# Recognizing a strand between helices on a Tc1-like transposase

An exposed strand poses a chemical problem for a helical binder. Its backbone offers hydrogen bonds, but the backbone of a helix is largely occupied with itself, so side chains must supply the partners while also fitting the surrounding surface. The site considered here combines strand, loop and helix on a Tc1-like transposase DDE domain-containing protein from Alphaproteobacteria. All structures are modeled, and every effect on binding is a prediction drawn from them.

Target sequence: MRPDVARKRRRWKRVQAGLDPHRLVFIDETWVKTNMAPLRGWGPKGMRVLGRAPHGKWRTLTFLAALRTNGLKAPCVFDGPINGEAFRAWVAQMLVTELSPGDIVVMDNLGSHKGAETRNLIRSAGARLWFLPPYSPDLNPIEQTFAKIKQAMRTAQERTAEAVTKRTGEIVTDISSTECNNYLVNAGYASAET

Starting binder, an 84-residue minibinder: MSAEEVKKKFEKLLSELEEAIEKKDVDRGVEVVEDIHDLVFDIDKETALKYLRELLKFVREKGAHLEVRFVANTAFFDIFDYGP

Here is the predicted structure of the unmutated complex.
């Protein structure tokens, strides 16, 4: 691990347990594909059966959400890769309605979505924007939410963007407040339920 | 469909959505949001987004179930990313 990354991670870990979990809002995006592969156990060497399944018609959708200790907020699906304009629209129309003064919005330090407009929108709700250290998905508890969603989608094997969207909507309702709190605790943040 | 006809139908669908939310009928709420999405799909983008912003506010203020809010959020982005 690069020394500068290690220092940033140590700094973050030093303060994270002292943060009020009710003020934390973790945001991120992940890809969800139509006809996601079945559970692990692909053919030899991990190869799929070429030319025998409709894999050439895969669609990539973007799932975008915010995680609080008590639940998933502002979930949506975007058809295709999300761009900076769409991300800012999500912040303006959906995320900021979930924010209260004193909230801390946390996102990764990567991607094209960073910018003054995003920070200004979050600040307008009285919240602050913090960036995670580089290469630190373990410090973002929303990744555990994405893992649950992706596992459920692999079992469902939906083949169209419409079906994936509908199934994703059902899956997000299965994520309990207790699970959300556990995700924060697993990532090193304080528990809201203790 | 005329602008007035769209407005009247949108208001009717919001009334149906309110009823579904009050009854905690999640499946009906999702259906009504999908009907609103279909209603605004064929009108000009700026006006469609105006209706969808009103829908987003409505489901938030009425405390709609997360699945209903998810479908509304997703409908907004379907139109937002639609061509000019």
């Amino acid at each position: 691990m690069r020394p500068d990354v290690a220092r940033k991670r140590r700094r973050w870990k030093r303060v994270q347990a002292g943060l009020d979990p009710h003020r934390l809002v973790f945001i991120d995006e992940t890809w969800v594909k139509t006809n996601m592969a079945p559970l692990r156990g692909w053919g030899p060497k991990g190869m799929r059966v070429l030319g025998r399944a409709p894999h050439g018609k895969w669609r990539t959708l973007t799932f975008l959400a915010a995680l609080r200790t008590n639940g998933l907020k502002a979930p949506c699906v975007f058809d295709g890769p999300i761009n900076g304009e769409a991300f800012r629209a999500w912040v303006a129309q959906m995320l900021v309605t979930e924010l209260s003064p004193g909230d801390i919005v946390v996102m990764d330090n990567l991607g094209s979505h960073k910018g003054a407009e995003t920070r200004n929108l979050i600040r307008s709700a009285g919240a602050r924007l913090w960036f995670l250290p580089p290469y630190s998905p373990d410090l973002n508890p929303i990744e555990q939410t994405f893992a649950k969603i992706k596992q459920a989608m692999r079992t469902a094997q939906e083949r169209t963007a419409e079906a994936v969207t509908k199934r994703t909507g059902e899956i997000v309702t299965d994520i309990s407040s207790t699970e959300c709190n556990n995700y924060l605790v697993n990532a090193g943040y304080a528990s809201a339920e203790t | 469909m005329s602008a007035e006809e769209v407005k009247k139908k949108f208001e009717k669908l919001l009334s149906e959505l309110e009823e579904a939310i009050e009854k905690k009928d999640v499946d009906r709420g999702v259906e009504v949001v999908e009907d609103i999405h279909d209603l605004v799909f064929d009108i000009d983008k700026e006006t469609a987004l105006k209706y969808l912003r009103e829908l987003l506010k409505f489901v938030r203020e009425k405390g709609a179930h997360l699945e209903v809010r998810f479908v509304a959020n997703t409908a907004f982005f379907d139109i937002f990313d639609y061509g000019p």

The binder presents mainly its fourth helix, with some contacts from the third. Each variant is compared with the parent, meaning the best design so far.

## The central face and its neighbors

Should N to V at position 73 and F to P at position 77 be adopted together, the target is predicted to be held far more weakly. In the parent, binder N73 hydrogen-bonds to the backbone of target P75, while binder F77 rests among target C76, F78, A86, A89, W90 and M94. The variant has no reliable modeled pose. Valine cannot form that hydrogen bond and proline disrupts helices, so either swap could be responsible.

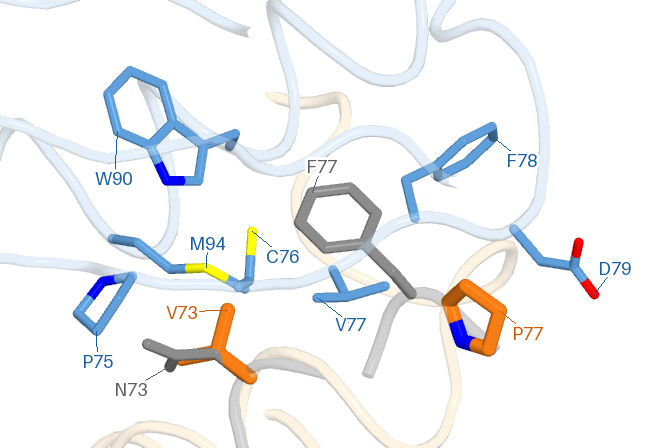
N to V at 73 and F to P at 77, laid onto the parent's pose near target P75, C76, W90 and M94, with old side chains gray, new ones orange and target residues blue. In every panel, a dashed line is a polar contact in that particular model; the discussion ignores those that don't recur across predictions.

It seems from the model that the variant with only N to Y at position 73 binds less strongly than the parent. The tyrosine touches target A74 and M94 but gives up the bond to P75 and the contact with C76. Its hydroxyl probably lies too far out to replace the short amide.

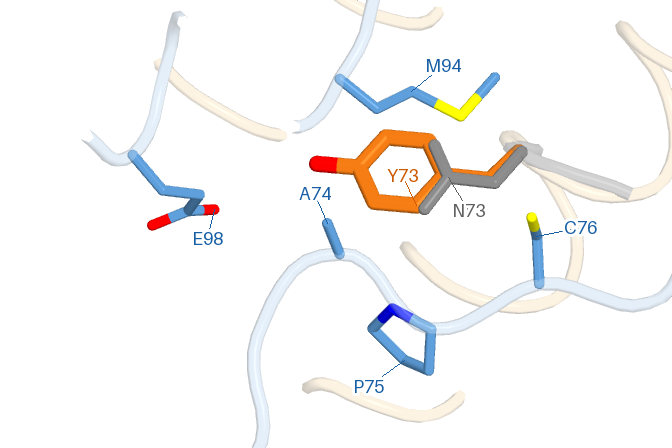
N to Y at 73, with target A74, P75, C76 and M94.

Consider R to E at position 53. Predicted affinity is neither raised nor lowered, and the parent stays. On the binder's third helix, arginine lies against target Q93; glutamate keeps that contact and adds a hydrogen bond. A neutral amide can partner either charge, and the new bond may merely replace one to water.

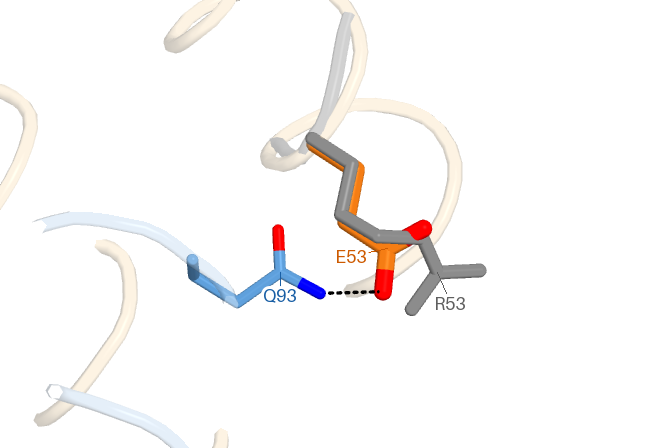
R to E at 53, with target Q93.

In the computed comparison, F to Y at position 70 leaves binding about unchanged, so it is not kept. The binder's ring sits between target P75, C76 and V77 on one side and T165, T168 and G169 on the other. The hydroxyl adds a bond to the T165 backbone, while the ring's contact with target F63 and that of binder E67 with target G169 disappear. Gains and losses may roughly cancel.

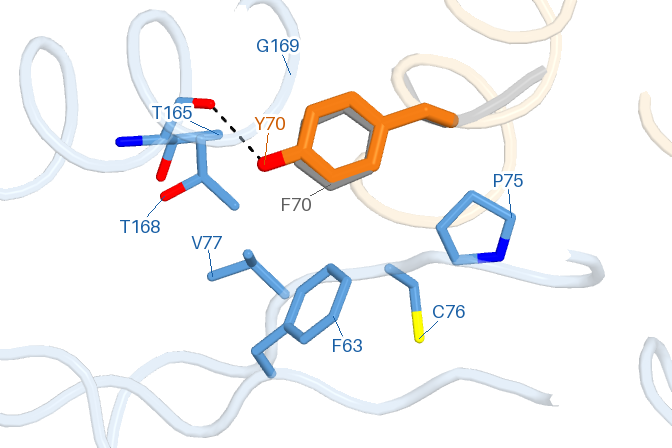
F to Y at 70, with target F63, P75, V77, T165 and G169.

For binding to the target, F to Y at position 77 is predicted to be severely detrimental. No dependable pose emerges. The parent's phenylalanine occupies a nonpolar hollow lined by target F78, W90 and M94, where a hydroxyl would plausibly be crowded or buried without a partner. The same added oxygen can thus have very different consequences at different sites.

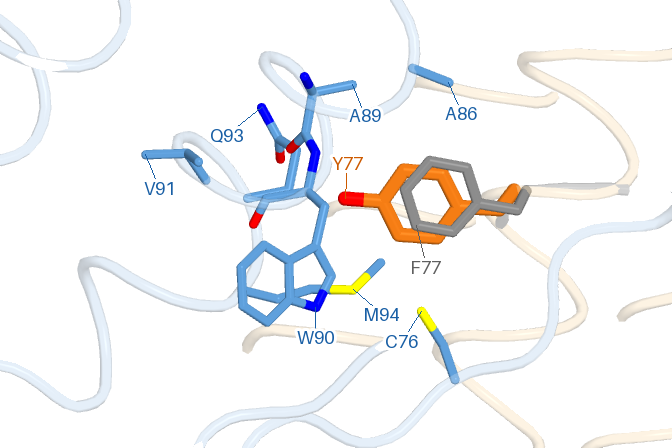
F to Y at 77, laid onto the parent's pose beside target C76, A86, A89, W90 and M94.

## The two ends of the binding helix

Should E to R at position 67 be adopted, the target is expected to be held more tightly, and this variant becomes the parent. The binder's glutamate touches target G169 and T173 but lies near the like charge of E170. Arginine retains the T173 contact. No salt bridge appears, so relief of repulsion is the likeliest explanation.

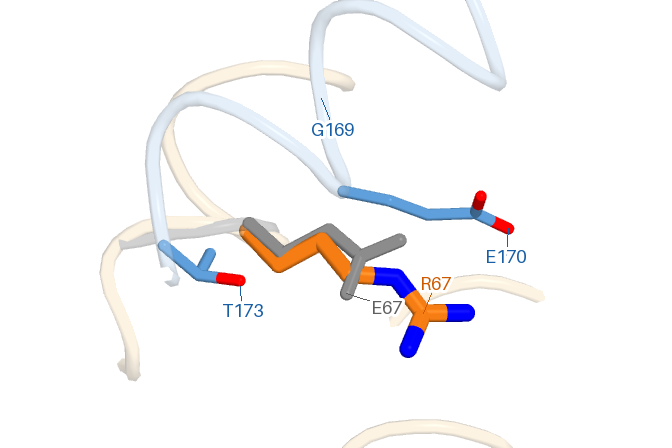
E to R at 67, with target G169, E170 and T173.

It seems that the variant with D to F at position 81 binds more strongly than the parent in the model, and it too is carried forward. The aspartate only grazes target D79, another acid, whereas phenylalanine lies against target F78, E85 and A86. Binder Y82 also gains contact with target D79, including a bond to its backbone. Covering nonpolar surface and removing a charge may both contribute.

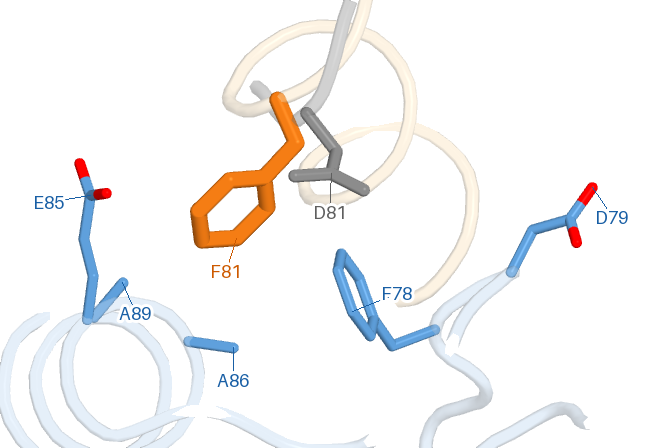
D to F at 81, with target F78, D79, E85 and A86.

## The surface around target M94

Consider F to I at position 76. Relative to the parent, predicted affinity is lowered. The binder's phenylalanine spans target Q93 and M94, which isoleucine scarcely reaches. Nonpolar character is apparently insufficient: a side chain that branches close to the backbone may put its bulk in the wrong place.

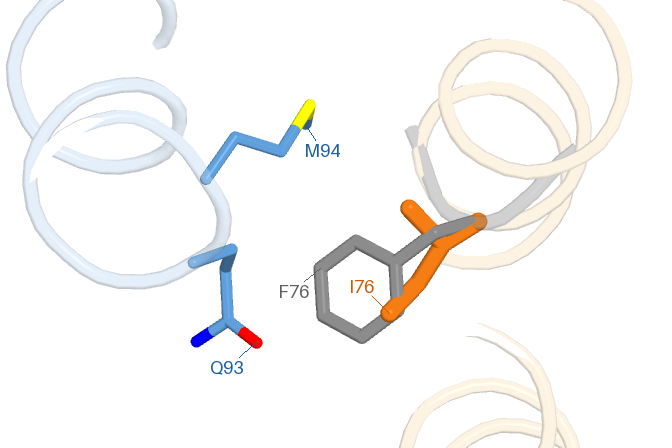
F to I at 76, with target Q93 and M94.

In the computed comparison, combining L to I at position 66, N to S at position 73 and Y to W at position 82 greatly weakens binding. Isoleucine keeps target P75 but trades V172 for T173. Serine still touches target C76 and M94, without the bond to P75. Tryptophan keeps the bond to the target D79 backbone but loses the packing on F78 and D79, and binder F76 loses target M94. The missing bond to P75 is a plausible cause, though the swaps cannot be separated.

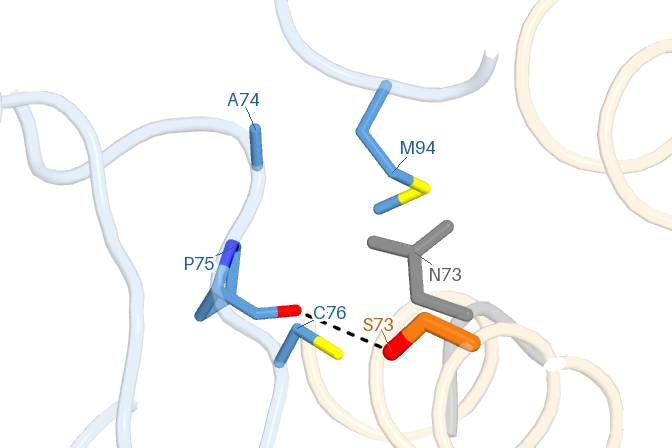
N to S at 73, with target A74, P75, C76 and M94.

For binding to the target, N to W at position 73 is expected to be strongly detrimental. The model offers no trustworthy pose from which to read new contacts. As with tyrosine, a large ring seems a poor substitute for a compact amide that reaches the target P75 backbone.

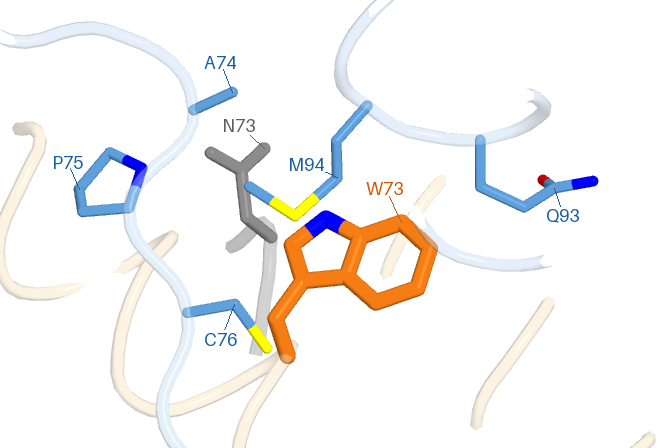
N to W at 73, with target A74, P75, C76 and M94.

## The cleft beside target T165

Should F to Y at position 70 and F to L at position 76 be adopted together, the target is predicted to be held more tightly. Both enter the parent. Tyrosine keeps the ring's packing and again bonds to the target T165 backbone. Leucine, which branches farther out than isoleucine, maintains contact with target Q93 and M94. Binder Y82 loses some contact with target D79.

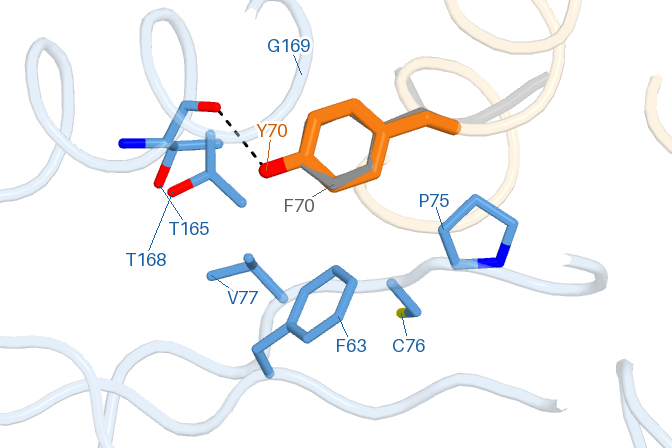
F to Y at 70, with target P75, V77, T165, T168 and G169.

It seems that the variant with Y to F at position 70 binds about as strongly as the parent, by prediction, so tyrosine stays. The bond to target T165 vanishes, the ring's packing persists, and binder Y82 again rests on target D79. The hydroxyl therefore looks dispensable. This points to leucine as the source of the preceding gain, although its contacts do not explain why.

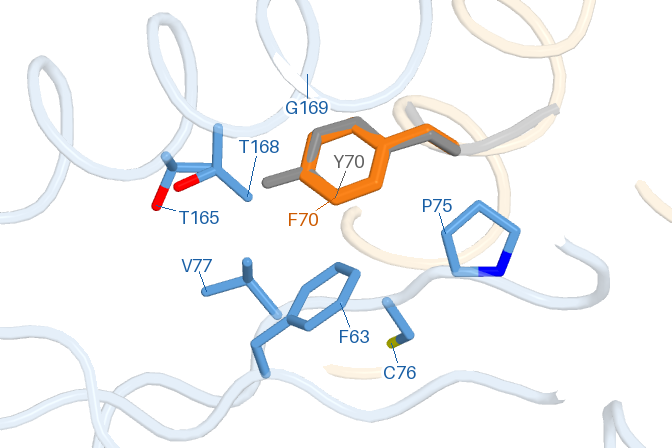
Y to F at 70, with target P75, V77, T165, T168 and G169.

## Along the target helix from E85 to E98

Consider R to E at position 60, R to A at position 69 and L to A at position 76 together. Predicted affinity falls far below the parent's. Position 60 nearly loses target T97, position 69 loses its salt bridge to target E98, and position 76 only brushes target M94. Binder R53 also loses a hydrogen bond to target Q93, and binder Y82 its contact with target F78. Much of this flank comes loose, and no single swap can be blamed.

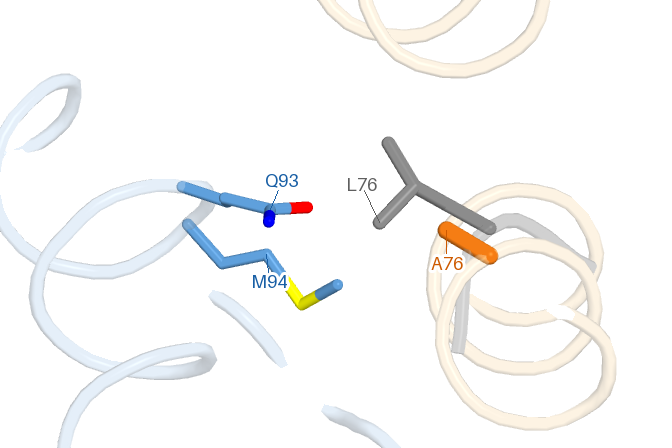
L to A at 76, with target Q93 and M94.

In the computed comparison, F to K at position 80 weakens binding sharply. Both side chains touch target A89; elsewhere, binder F77 gains target L64 and binder R53 loses its bond to target Q93. These shifts hardly explain so large an effect. A flexible, charged chain may simply cover this nonpolar spot less well than a ring.

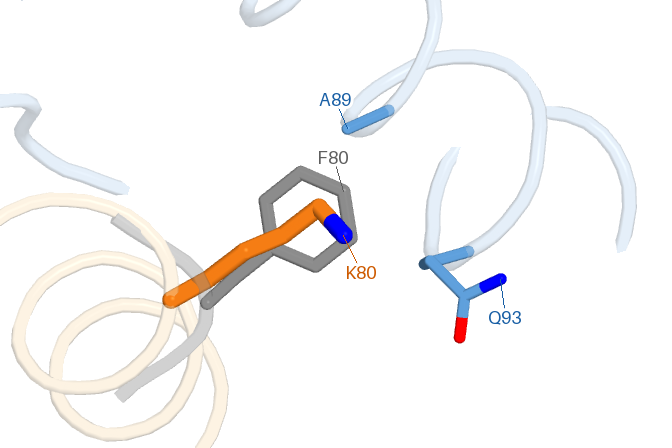
F to K at 80, with target A89 and Q93.

For binding to the target, the combination of L to F at position 76, F to L at position 77 and Y to H at position 82 is predicted to be beneficial, and all three are kept. Phenylalanine preserves contact with target Q93 and M94. Leucine holds target C76, F78, W90 and M94 but releases A86 and A89. Histidine keeps the bond to the target D79 backbone while leaving F78. Meanwhile, target E85 and A86 pass from binder F81 to binder F80. The smaller residue at 77 may let its neighbors settle differently, but the gain belongs to the set.

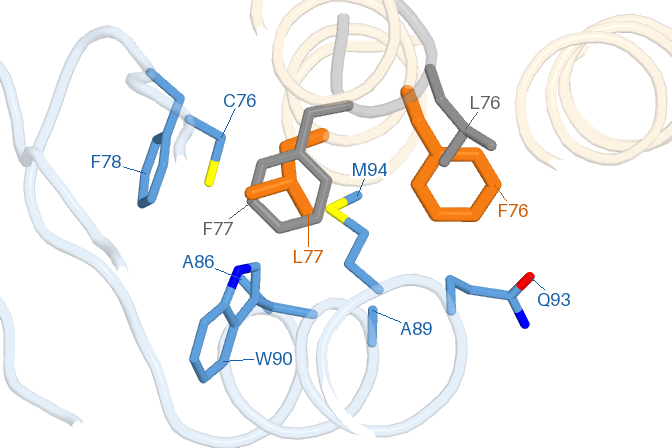
L to F at 76 and F to L at 77, with target C76, F78, W90, Q93 and M94.

Should R to S at position 53 and N to V at position 73 be adopted together, the target is expected to be held far more weakly. Serine barely reaches target Q93. Valine touches target C76 and M94 but cannot bond to the P75 backbone. That loss fits the other results at position 73, though the shortened residue at 53 may contribute.

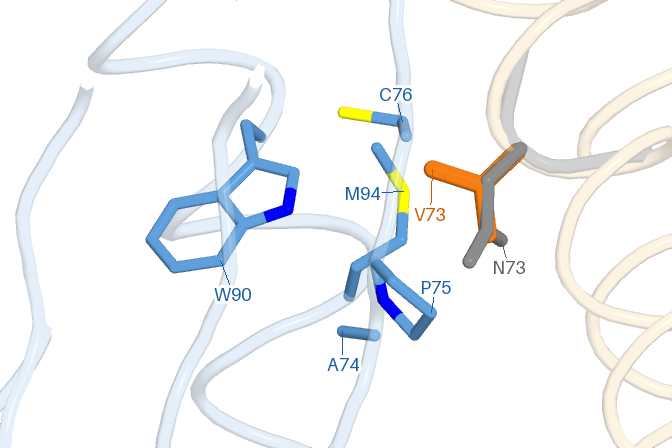
N to V at 73, with target P75, C76, W90 and M94.

## The assembled interface

The best design overall is the variant that introduces L77 and H82. It also differs from the start by R67, Y70 and F81, with position 76 back at phenylalanine. Its modeled interface is confident, and its predicted binding is far better than that of the starting binder.

Final sequence: MSAEEVKKKFEKLLSELEEAIEKKDVDRGVEVVEDIHDLVFDIDKETALKYLRELLKFVREKGAHLRVRYVANTAFLDIFFHGP

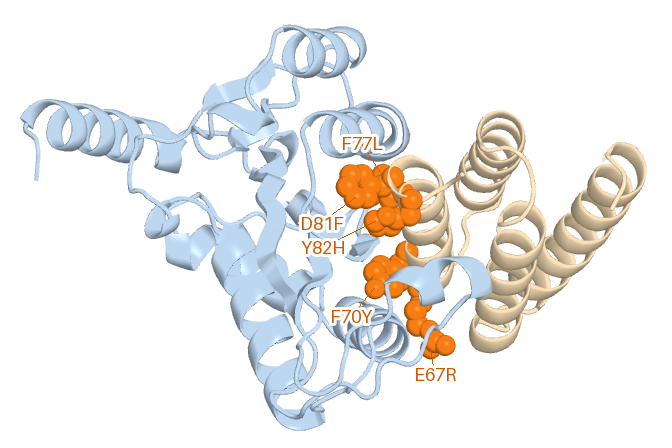
The final complex, with the target pale blue, the binder pale orange and side chains that differ from the start as orange spheres.

The predictions favor a nonpolar face secured by well-placed bonds to the target backbone. Binder N73 supplies one to target P75, and every variant replacing it fares worse. Binder T74 and H82 supply others to target V77 and D79, though T74 is never varied. On the binder's nonpolar face, position 70 accepts F or Y, position 76 takes F or L depending on context, position 77 accommodates F or L, and phenylalanine suits positions 80 and 81.

At the rim, the models favor arginine over glutamate at binder position 67, near target E170. Binder R60 and R69 are prudent to retain, though they are changed only in combination, while position 53 tolerates either charge. The choices to avoid are large rings at 73, isoleucine at 76, tyrosine and probably proline at 77, lysine at 80, and an acid at 81.